The surface this antibody Fv covered was an acid-rich patch of helices and loops on a predicted bacterial ester cyclase. All structures and changes in binding described here were computed, and none was measured.

Target: MSEFISPDDTRYDERARALVRIGREAIAVADDEKLDAYFADDFVFHGPDGDMTYPQLKSFFAAMRAAFEGFSCERRTIVSEGDHIASHTSMSGRFTAPFEASPIGTIAPTGKPMRLELINIFRYHENGQLAEEWVQYDNVGFLRQLGVDLTKAH

Starting design: VH: EVQLVQSGAEVKKPGESLKISCKGSGYTFTSYSIGWVRQMPGKGLEWMGVIYLRSSRTRYSPSFQGQVTISADKSISTAYLQWSSLKASDTAMYYCARAPGPRSSSSSGGNMDVWGKGTTVTVSS VL: QSVLTQPPSASGTPGQRVTISCSGSSSNIQYSFMYWYQQLPGTAPKLFIYRNDKRASGVPDRFSGSKSGTSASLAISGLRSEDEADYYCAAFDIYDLLSVFGTGTKVTVL

The predicted pose of the binder on its target:
């Protein structure tokens, strides 16, 4: 059982605690001013569905907030080395509105809970901003939670 | 030739409103941010907040959030600092300064390469 | 809010080396760039050091910046009477997502 890391937990260095804070204060709730301060201009996101720029990733977060009531972004594990952080992230909410950022198009809400467990690797610029991110998760499991029957798609 | 020209000194009473200005010239105004810095008499520099001129988004220090409004008019290359109700504790010198990058926090507030001469604000009964 | 702490004063005679410390935290000094400003009496601050150790245009090479861990330093070698001023460190704090100035150091030339 992994509990969520608090941004006030002094067992973690301040870069790791800042990562917890940005998840709660700018990803889970909309705060583009905080996001703009955190992400580098040349940021690149490498996800299971391809690369995204920072503006594209912001749009993805907005789609998550729109579809999932009570949307949250929490960290269960953080490991730091050099200019990299690896994190186990948990995103969750209740699927109450259409999700428009899926790799298979718009998905109709089911009213059911969604919990996406993912692994991130973050790389930081020497100026302190986030420069690059790699994300992997079980995309089949995620779509199944959203009510998609992939045994019929092919 | 790059310069920031600030509006003149102000003498006000508690409860009055005030809007002071900072006009940029000699450069592409929207390619930079404008930060505001307070210096109380005999004290050090305090970062108040910043406006990113391409997006018009602002960031404030917690000490100043809700206490002042930072804004800009891009058509006349001018940034503003505004109070709705001044207090005697607002008596200070107020500097504007530019920093590189319309959105970059790598340069926000910390890399202020051009400064205005300051606007003295005096608030007394 | 984070704080960058400097000694309130430093002094030296002409020709001596003076160093000014700046103490912070990992969220600013360690993980972000350091900046230094000179403020001559009655004037606006002027950028002297950016990106930890780079001198701004027109700044004499007797000024140098450095950092290690959560501390930064400005050194003035060959102190001159025109160096008498207040000096401020500054950094971006990656936790607060805000810029912060140091408490300031008054340099006196004896």
């Amino acid at each position: 059982m992994s509990e969520f890391i608090s941004p006030d937990d002094t067992r973690y260095d301040e870069r790791a605690r800042a990562l917890v804070r940005i998840g709660r204060e700018a990803i889970a709730v909309a705060d583009d001013e905080k996001l703009d301060a955190y992400f580098a201009d040349d940021f690149v996101f490498h996800g299971p569905d391809g690369d995204m720029t920072y503006p594209q990733l912001k749009s993805f977060f907005a789609a998550m907030r729109a579809a999932f009531e009570g949307f949250s972004c929490e960290r269960r594990t953080i490991v730091s080395e050099g200019d990299h952080i690896a994190s186990h992230t948990s995103m969750s909410g209740r699927f109450t509105a259409p999700f428009e950022a899926s790799p298979i198009g718009t998905i109709a809400p089911t009213g059911k809970p969604m919990r996406l467990e993912l692994i991130n690797i973050f790389r930081y610029h020497e100026n302190g901003q986030l420069a690059e991110e790699w994300v992997q998760y079980d995309n089949v499991g995620f779509l199944r939670q959203l009510g998609v029957d992939l045994t019929k798609a092919h | 030739e790059v310069q920031l020209v600030q509006s003149g000194a102000e003498v006000k009473k508690p409860g009055e409103s005030l809007k002071i200005s900072c006009k940029g010239s000699g450069y592409t105004f929207t390619s930079y941010s404008i930060g505001w810095v307070r210096q109380m008499p005999g004290k050090g520099l305090e970062w108040m907040g910043v406006i990113y001129l391409r997006s018009s988004r602002t960031r404030y220090s917690p000490s100043f959030q809700g206490q002042v409004t930072i804004s800009a008019d891009k058509s006349i290359s001018t940034a503003y600092l505004q109070w709705s109700s001044l207090k005697a504790s607002d008596t200070a010198m107020y500097y504007c300064a530019r920093a590189p990058g319309p959105r970059s926090s790598s340069s926000s507030g910390g890399n202020m390469d051009v400064w205005g001469k300051g606007t003295t604000v005096t608030v007394s009964s | 809010q984070s704080v960058l702490t400097q000694p309130p004063s430093a002094s030296g005679t002409p020709g001596q080396r003076v160093t000014i410390s700046c103490s912070g935290s990992s969220s600013n000094i360690q993980y972000s760039f350091m900046y230094w400003y000179q403020q001559l009496p009655g004037t606006a601050p002027k950028l002297f050091i950016y990106r930890n150790d780079k001198r701004a245009s027109g700044v004499p090479d007797r000024f140098s910046g450095s950092k290690s861990g959560t501390s930064a330093s400005l050194a003035i070698s060959g102190l001159r009477s025109e160096d008498e001023a207040d000096y401020y460190c500054a950094a971006f704090d990656i936790y607060d997502l805000l810029s912060v100035f140091g408490t300031g150091t008054k340099v006196t030339v004896l």

Numbering is sequential along each chain. H: and L: mark the binder's heavy and light chains, and target residues have no prefix. Initially, CDR-H2 lay against D32 and E33, H:R103 reached D36 and D41, and CDR-L1 hydrogen-bonded to E14.

Introducing H:P100→A into CDR-H3 had little predicted effect on binding. Neither residue made lasting contact with the target, and the starting design stayed.

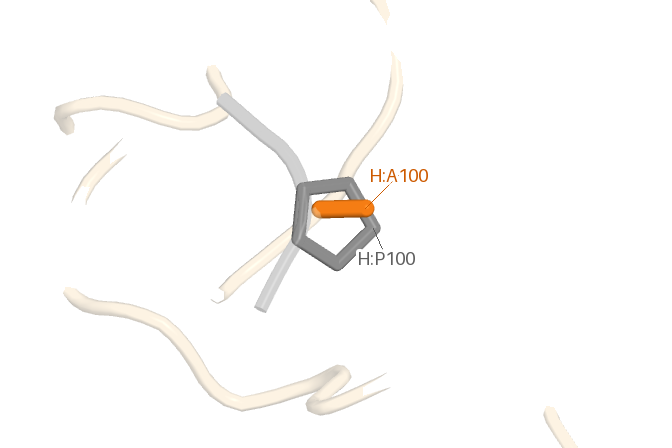
H:P100→A, with the old side chain gray and the new one orange; target residues, blue in close-ups, are too distant to appear. Dashes in these pictures mark polar contacts in a single prediction; the description keeps to bonds found in a majority of the models.

For the candidate carrying H:R59→Y + H:A99→S + L:S26→H, predicted association was strongly favored over the starting design. In CDR-H2, H:R59 had only rested against E33, whereas the tyrosine lay against E33 and K34 and hydrogen-bonded to D31. A neutral ring with a hydroxyl may suit that mix of charges. Position H:99 in CDR-H3 had no stable contact either way, and L:H26 gave up the serine's hydrogen bonds to E14.

The pose also shifted. H:R54 gained salt bridges to E33 and D36, although it came near the like-charged K58, and H:R57 lost its bridge to D32. No single swap could be credited, and all three were carried forward.

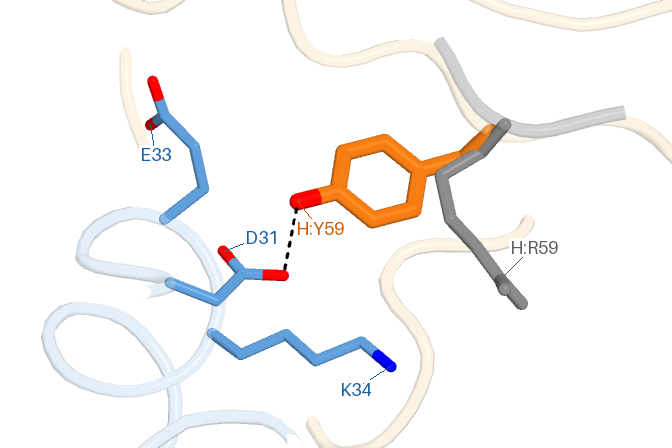
H:R59→Y beside D31, E33 and K34, with the old binder overlaid on the new pose.

Relative to the best design so far, L:D93→R made the modelled interaction stronger. This CDR-L3 aspartate had sat near the negative E14. The arginine found no steady partner, so the benefit probably came from relieving repulsion. Elsewhere, L:Q30 gained a hydrogen bond to the E126 backbone, while H:R103 lost its bridge to D41. The swap was kept.

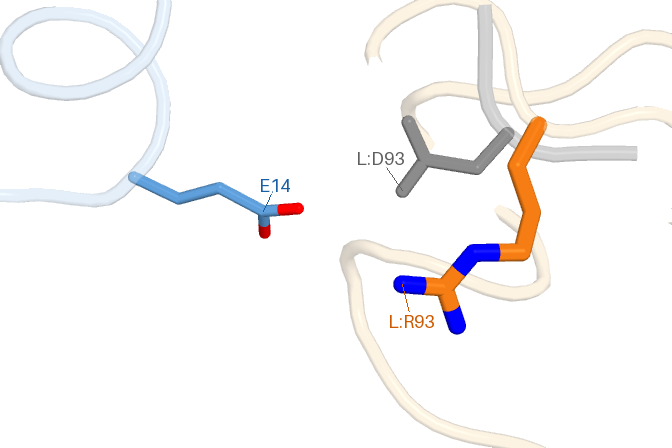
L:D93→R near E14.

Once H:R103→K was made, the candidate was predicted to bind much as before. Lysine preserved this CDR-H3 residue's packing against D36 and Y54 and its hydrogen bonds to the F39 and A40 backbone, and added a salt bridge to D41. Either long, positive side chain seemed to serve, and arginine stayed.

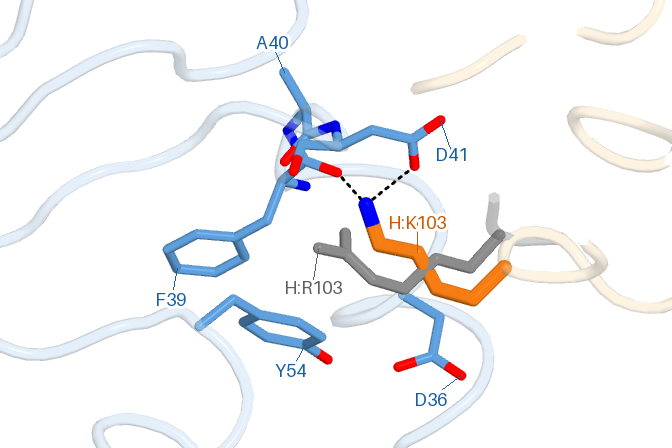
H:R103→K among D36, F39, A40, D41 and Y54.

With H:Y52→R + H:S55→G + H:S104→P in place, the binder was expected to bind worse. In CDR-H2, H:R52 kept the tyrosine's contact with E33 and added bridges to D31 and E33, but glycine removed the serine's hydrogen bond to E33, and H:R54 lost its bridges. The two arginines may have competed for the same acidic patch. The CDR-H3 proline, like the serine before it, only grazed the target. The set was dropped.

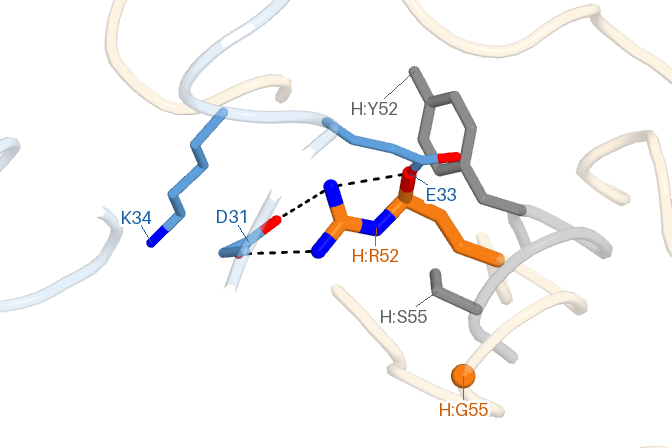
H:Y52→R and H:S55→G beside D31, E33 and K34.

When introduced together, H:Y59→H + L:Q30→E + L:Y31→I impaired predicted binding and were not kept. Histidine lost the tyrosine's hold on D31 and E33, and the H:R54 bridges disappeared. In CDR-L1, isoleucine retained the contacts with E14, N127 and G128. Glutamate lost the hydrogen bond to the E126 backbone, plausibly because it lacks glutamine's donor group.

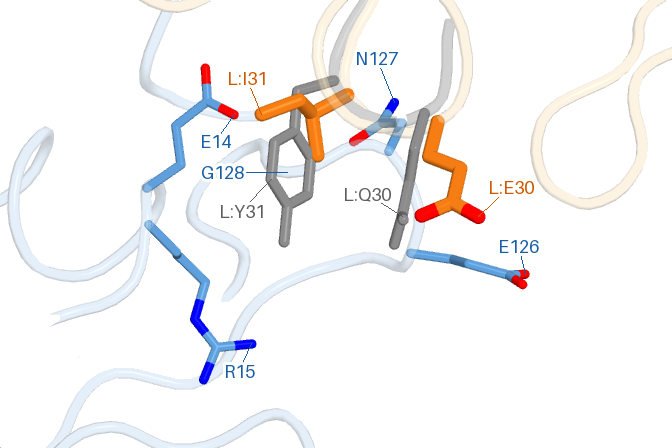
L:Y31→I and L:Q30→E near E14, E126, N127 and G128.

For the binder with H:R54→P + L:Y31→V + L:Y95→L, computed association was heavily disfavored against the best design so far. Proline could not bridge to E33 or D36, and valine merely brushed N127 and G128. In CDR-L3, L:Y95 had spanned E14, R15, A18, Y38 and G128 and hydrogen-bonded to the G128 backbone, while leucine reached only E14 and A18. Thinning several parts of the interface at once probably explained the large drop, and the set was discarded.

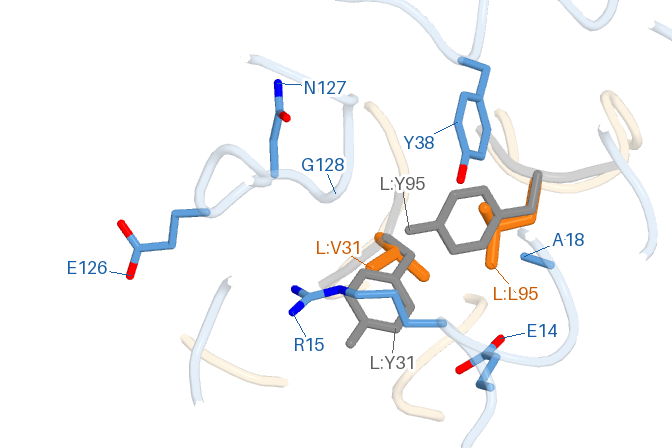
L:Y95→L and L:Y31→V with E14, R15, A18, Y38, N127 and G128.

Compared with the best design so far, H:S105→K + L:R51→H + L:I94→N made the predicted interaction much weaker. The CDR-H3 lysine lost a glancing contact with D41, and the CDR-L2 histidine lost a salt bridge to it, although H:R103 gained one. In CDR-L3, asparagine traded packing against N127 and Q129 for A37 and Y38, with hydrogen bonds to the A37 and G128 backbone. The lost bridge or the cost of burying a polar group might have been responsible. None was retained.

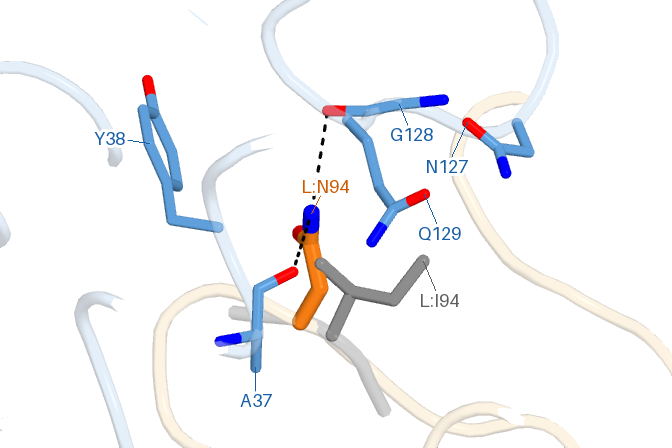
L:I94→N among A37, Y38, N127, G128 and Q129.

After H:Y59→H was made alone, the modelled binder held on about as tightly as before. The contacts with D31 and E33 gave way to a faint touch on K34, and H:R54 lost its bridges, perhaps offset by a new one from H:R57 to E33. Tyrosine stayed. This result pointed to the CDR-L1 swaps as the likelier problem in the earlier set containing this histidine.

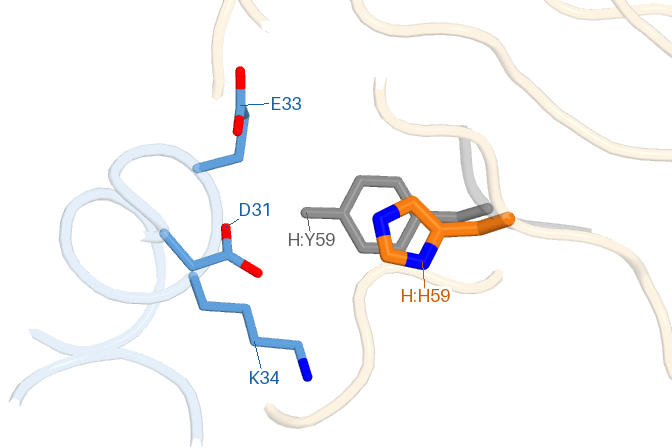
H:Y59→H beside D31, E33 and K34.

With L:S27→R + L:Y31→F + L:L97→Q in place, the expectation was poorer binding. The CDR-L1 arginine replaced a hydrogen bond to E14 with a salt bridge but approached R17, whose charge may have cancelled the benefit. Phenylalanine kept the tyrosine's partners. The CDR-L3 glutamine hydrogen-bonded to K34 but lost leucine's contact with E33. The candidate was set aside.

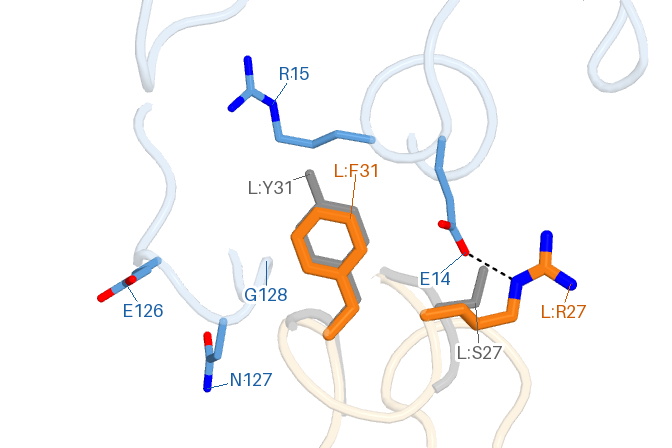
L:Y31→F and L:S27→R near E14, R15, N127 and G128.

Putting H:R57→K into CDR-H2 left predicted binding about unchanged. Lysine still touched D31 and hydrogen-bonded to the A30 backbone, and it gained contact with E33 while losing the D31 salt bridge. That bridge thus appeared dispensable, though arginine stayed.

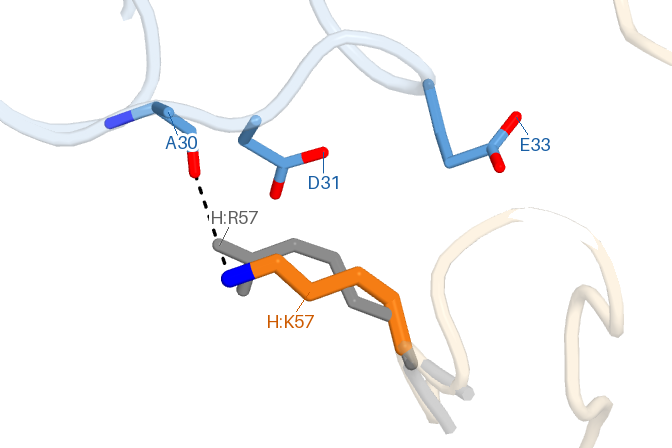
H:R57→K beside A30, D31 and E33.

For the candidate bearing H:R54→T + H:S104→T + L:L97→Y, modelled association was far less favorable than for the best design so far. H:T54, short and neutral, lost the bridges to E33 and D36, and H:T104 remained peripheral. L:Y97 kept K34 and A37 but not E33, and H:Y59 also came off E33. A looser grip around that glutamate was a possible cause. The swaps were dropped.

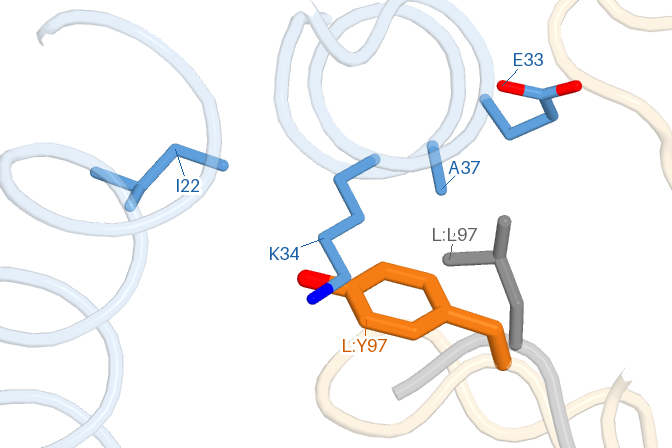
L:L97→Y with I22, E33, K34 and A37.

Against the best design so far, H:R54→E + L:S27→Q + L:Y31→V weakened the computed interaction and was not carried forward. Glutamate lost the arginine's bridges, as expected for an acid facing acids, though H:R57 picked up one to E33. Glutamine kept a hydrogen bond to E14, while valine retained only N127 among the tyrosine's partners.

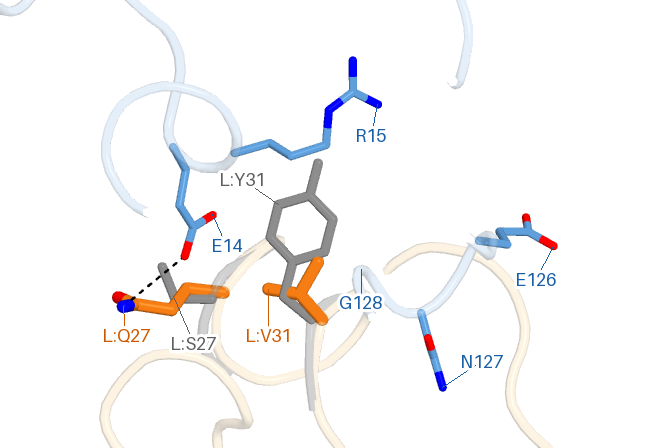
L:Y31→V and L:S27→Q near E14, R15, N127 and G128.

Once L:F33→R was installed in CDR-L1, predicted binding was much the same. The ring had leaned on Q129, whereas arginine only skimmed A37 and Q129. Either that packing mattered little or new contacts, such as L:Y31 with R15, compensated. Phenylalanine stayed.

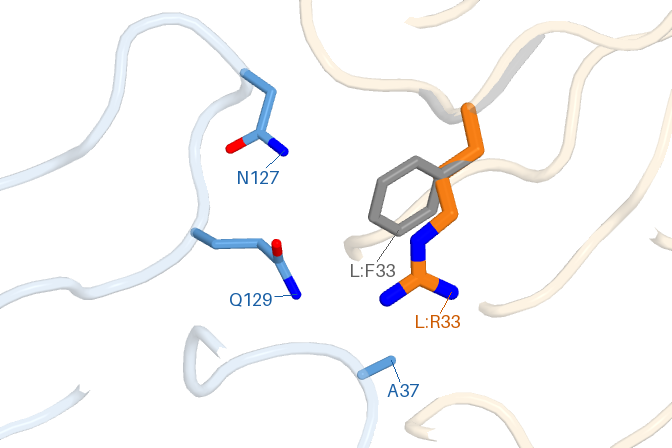
L:F33→R near A37, N127 and Q129.

The best design overall carried H:R59→Y + H:A99→S + L:S26→H + L:D93→R and was predicted to bind far better than the start.

Final design: VH: EVQLVQSGAEVKKPGESLKISCKGSGYTFTSYSIGWVRQMPGKGLEWMGVIYLRSSRTYYSPSFQGQVTISADKSISTAYLQWSSLKASDTAMYYCARSPGPRSSSSSGGNMDVWGKGTTVTVSS VL: QSVLTQPPSASGTPGQRVTISCSGSHSNIQYSFMYWYQQLPGTAPKLFIYRNDKRASGVPDRFSGSKSGTSASLAISGLRSEDEADYYCAAFRIYDLLSVFGTGTKVTVL

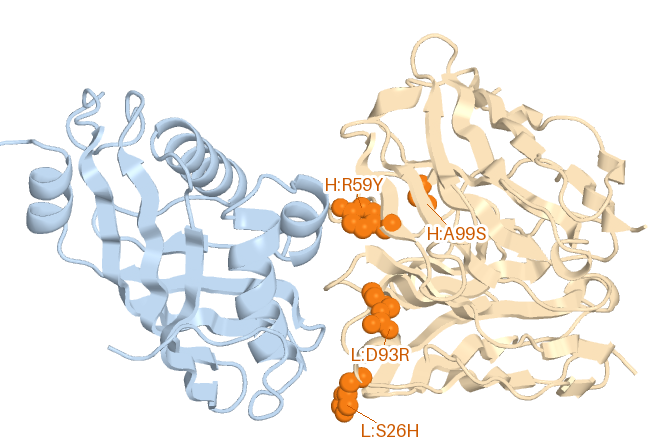
The final complex, with the target pale blue, the binder pale orange and the changed side chains as orange spheres.

For this target, the predictions favored positive side chains and hydrogen-bond donors facing the acids: H:R54 at E33 and D36, H:S55 at E33, H:Y59 at D31 and L:R51 at D41. Arginine or lysine served at H:57 and H:103, and histidine was tolerated at H:59. The light chain fared best with tyrosines at L:31 and L:95, reaching from E14 to G128, and aliphatic residues at L:94 and L:97.

The clearest thing to avoid was an acid at L:93, beside E14. Candidates also fared worse when they replaced H:R54, shrank the light-chain tyrosines or added arginine at H:52 or L:27, although those warnings came only from combined swaps. An extra salt bridge did not reliably mean better predicted binding.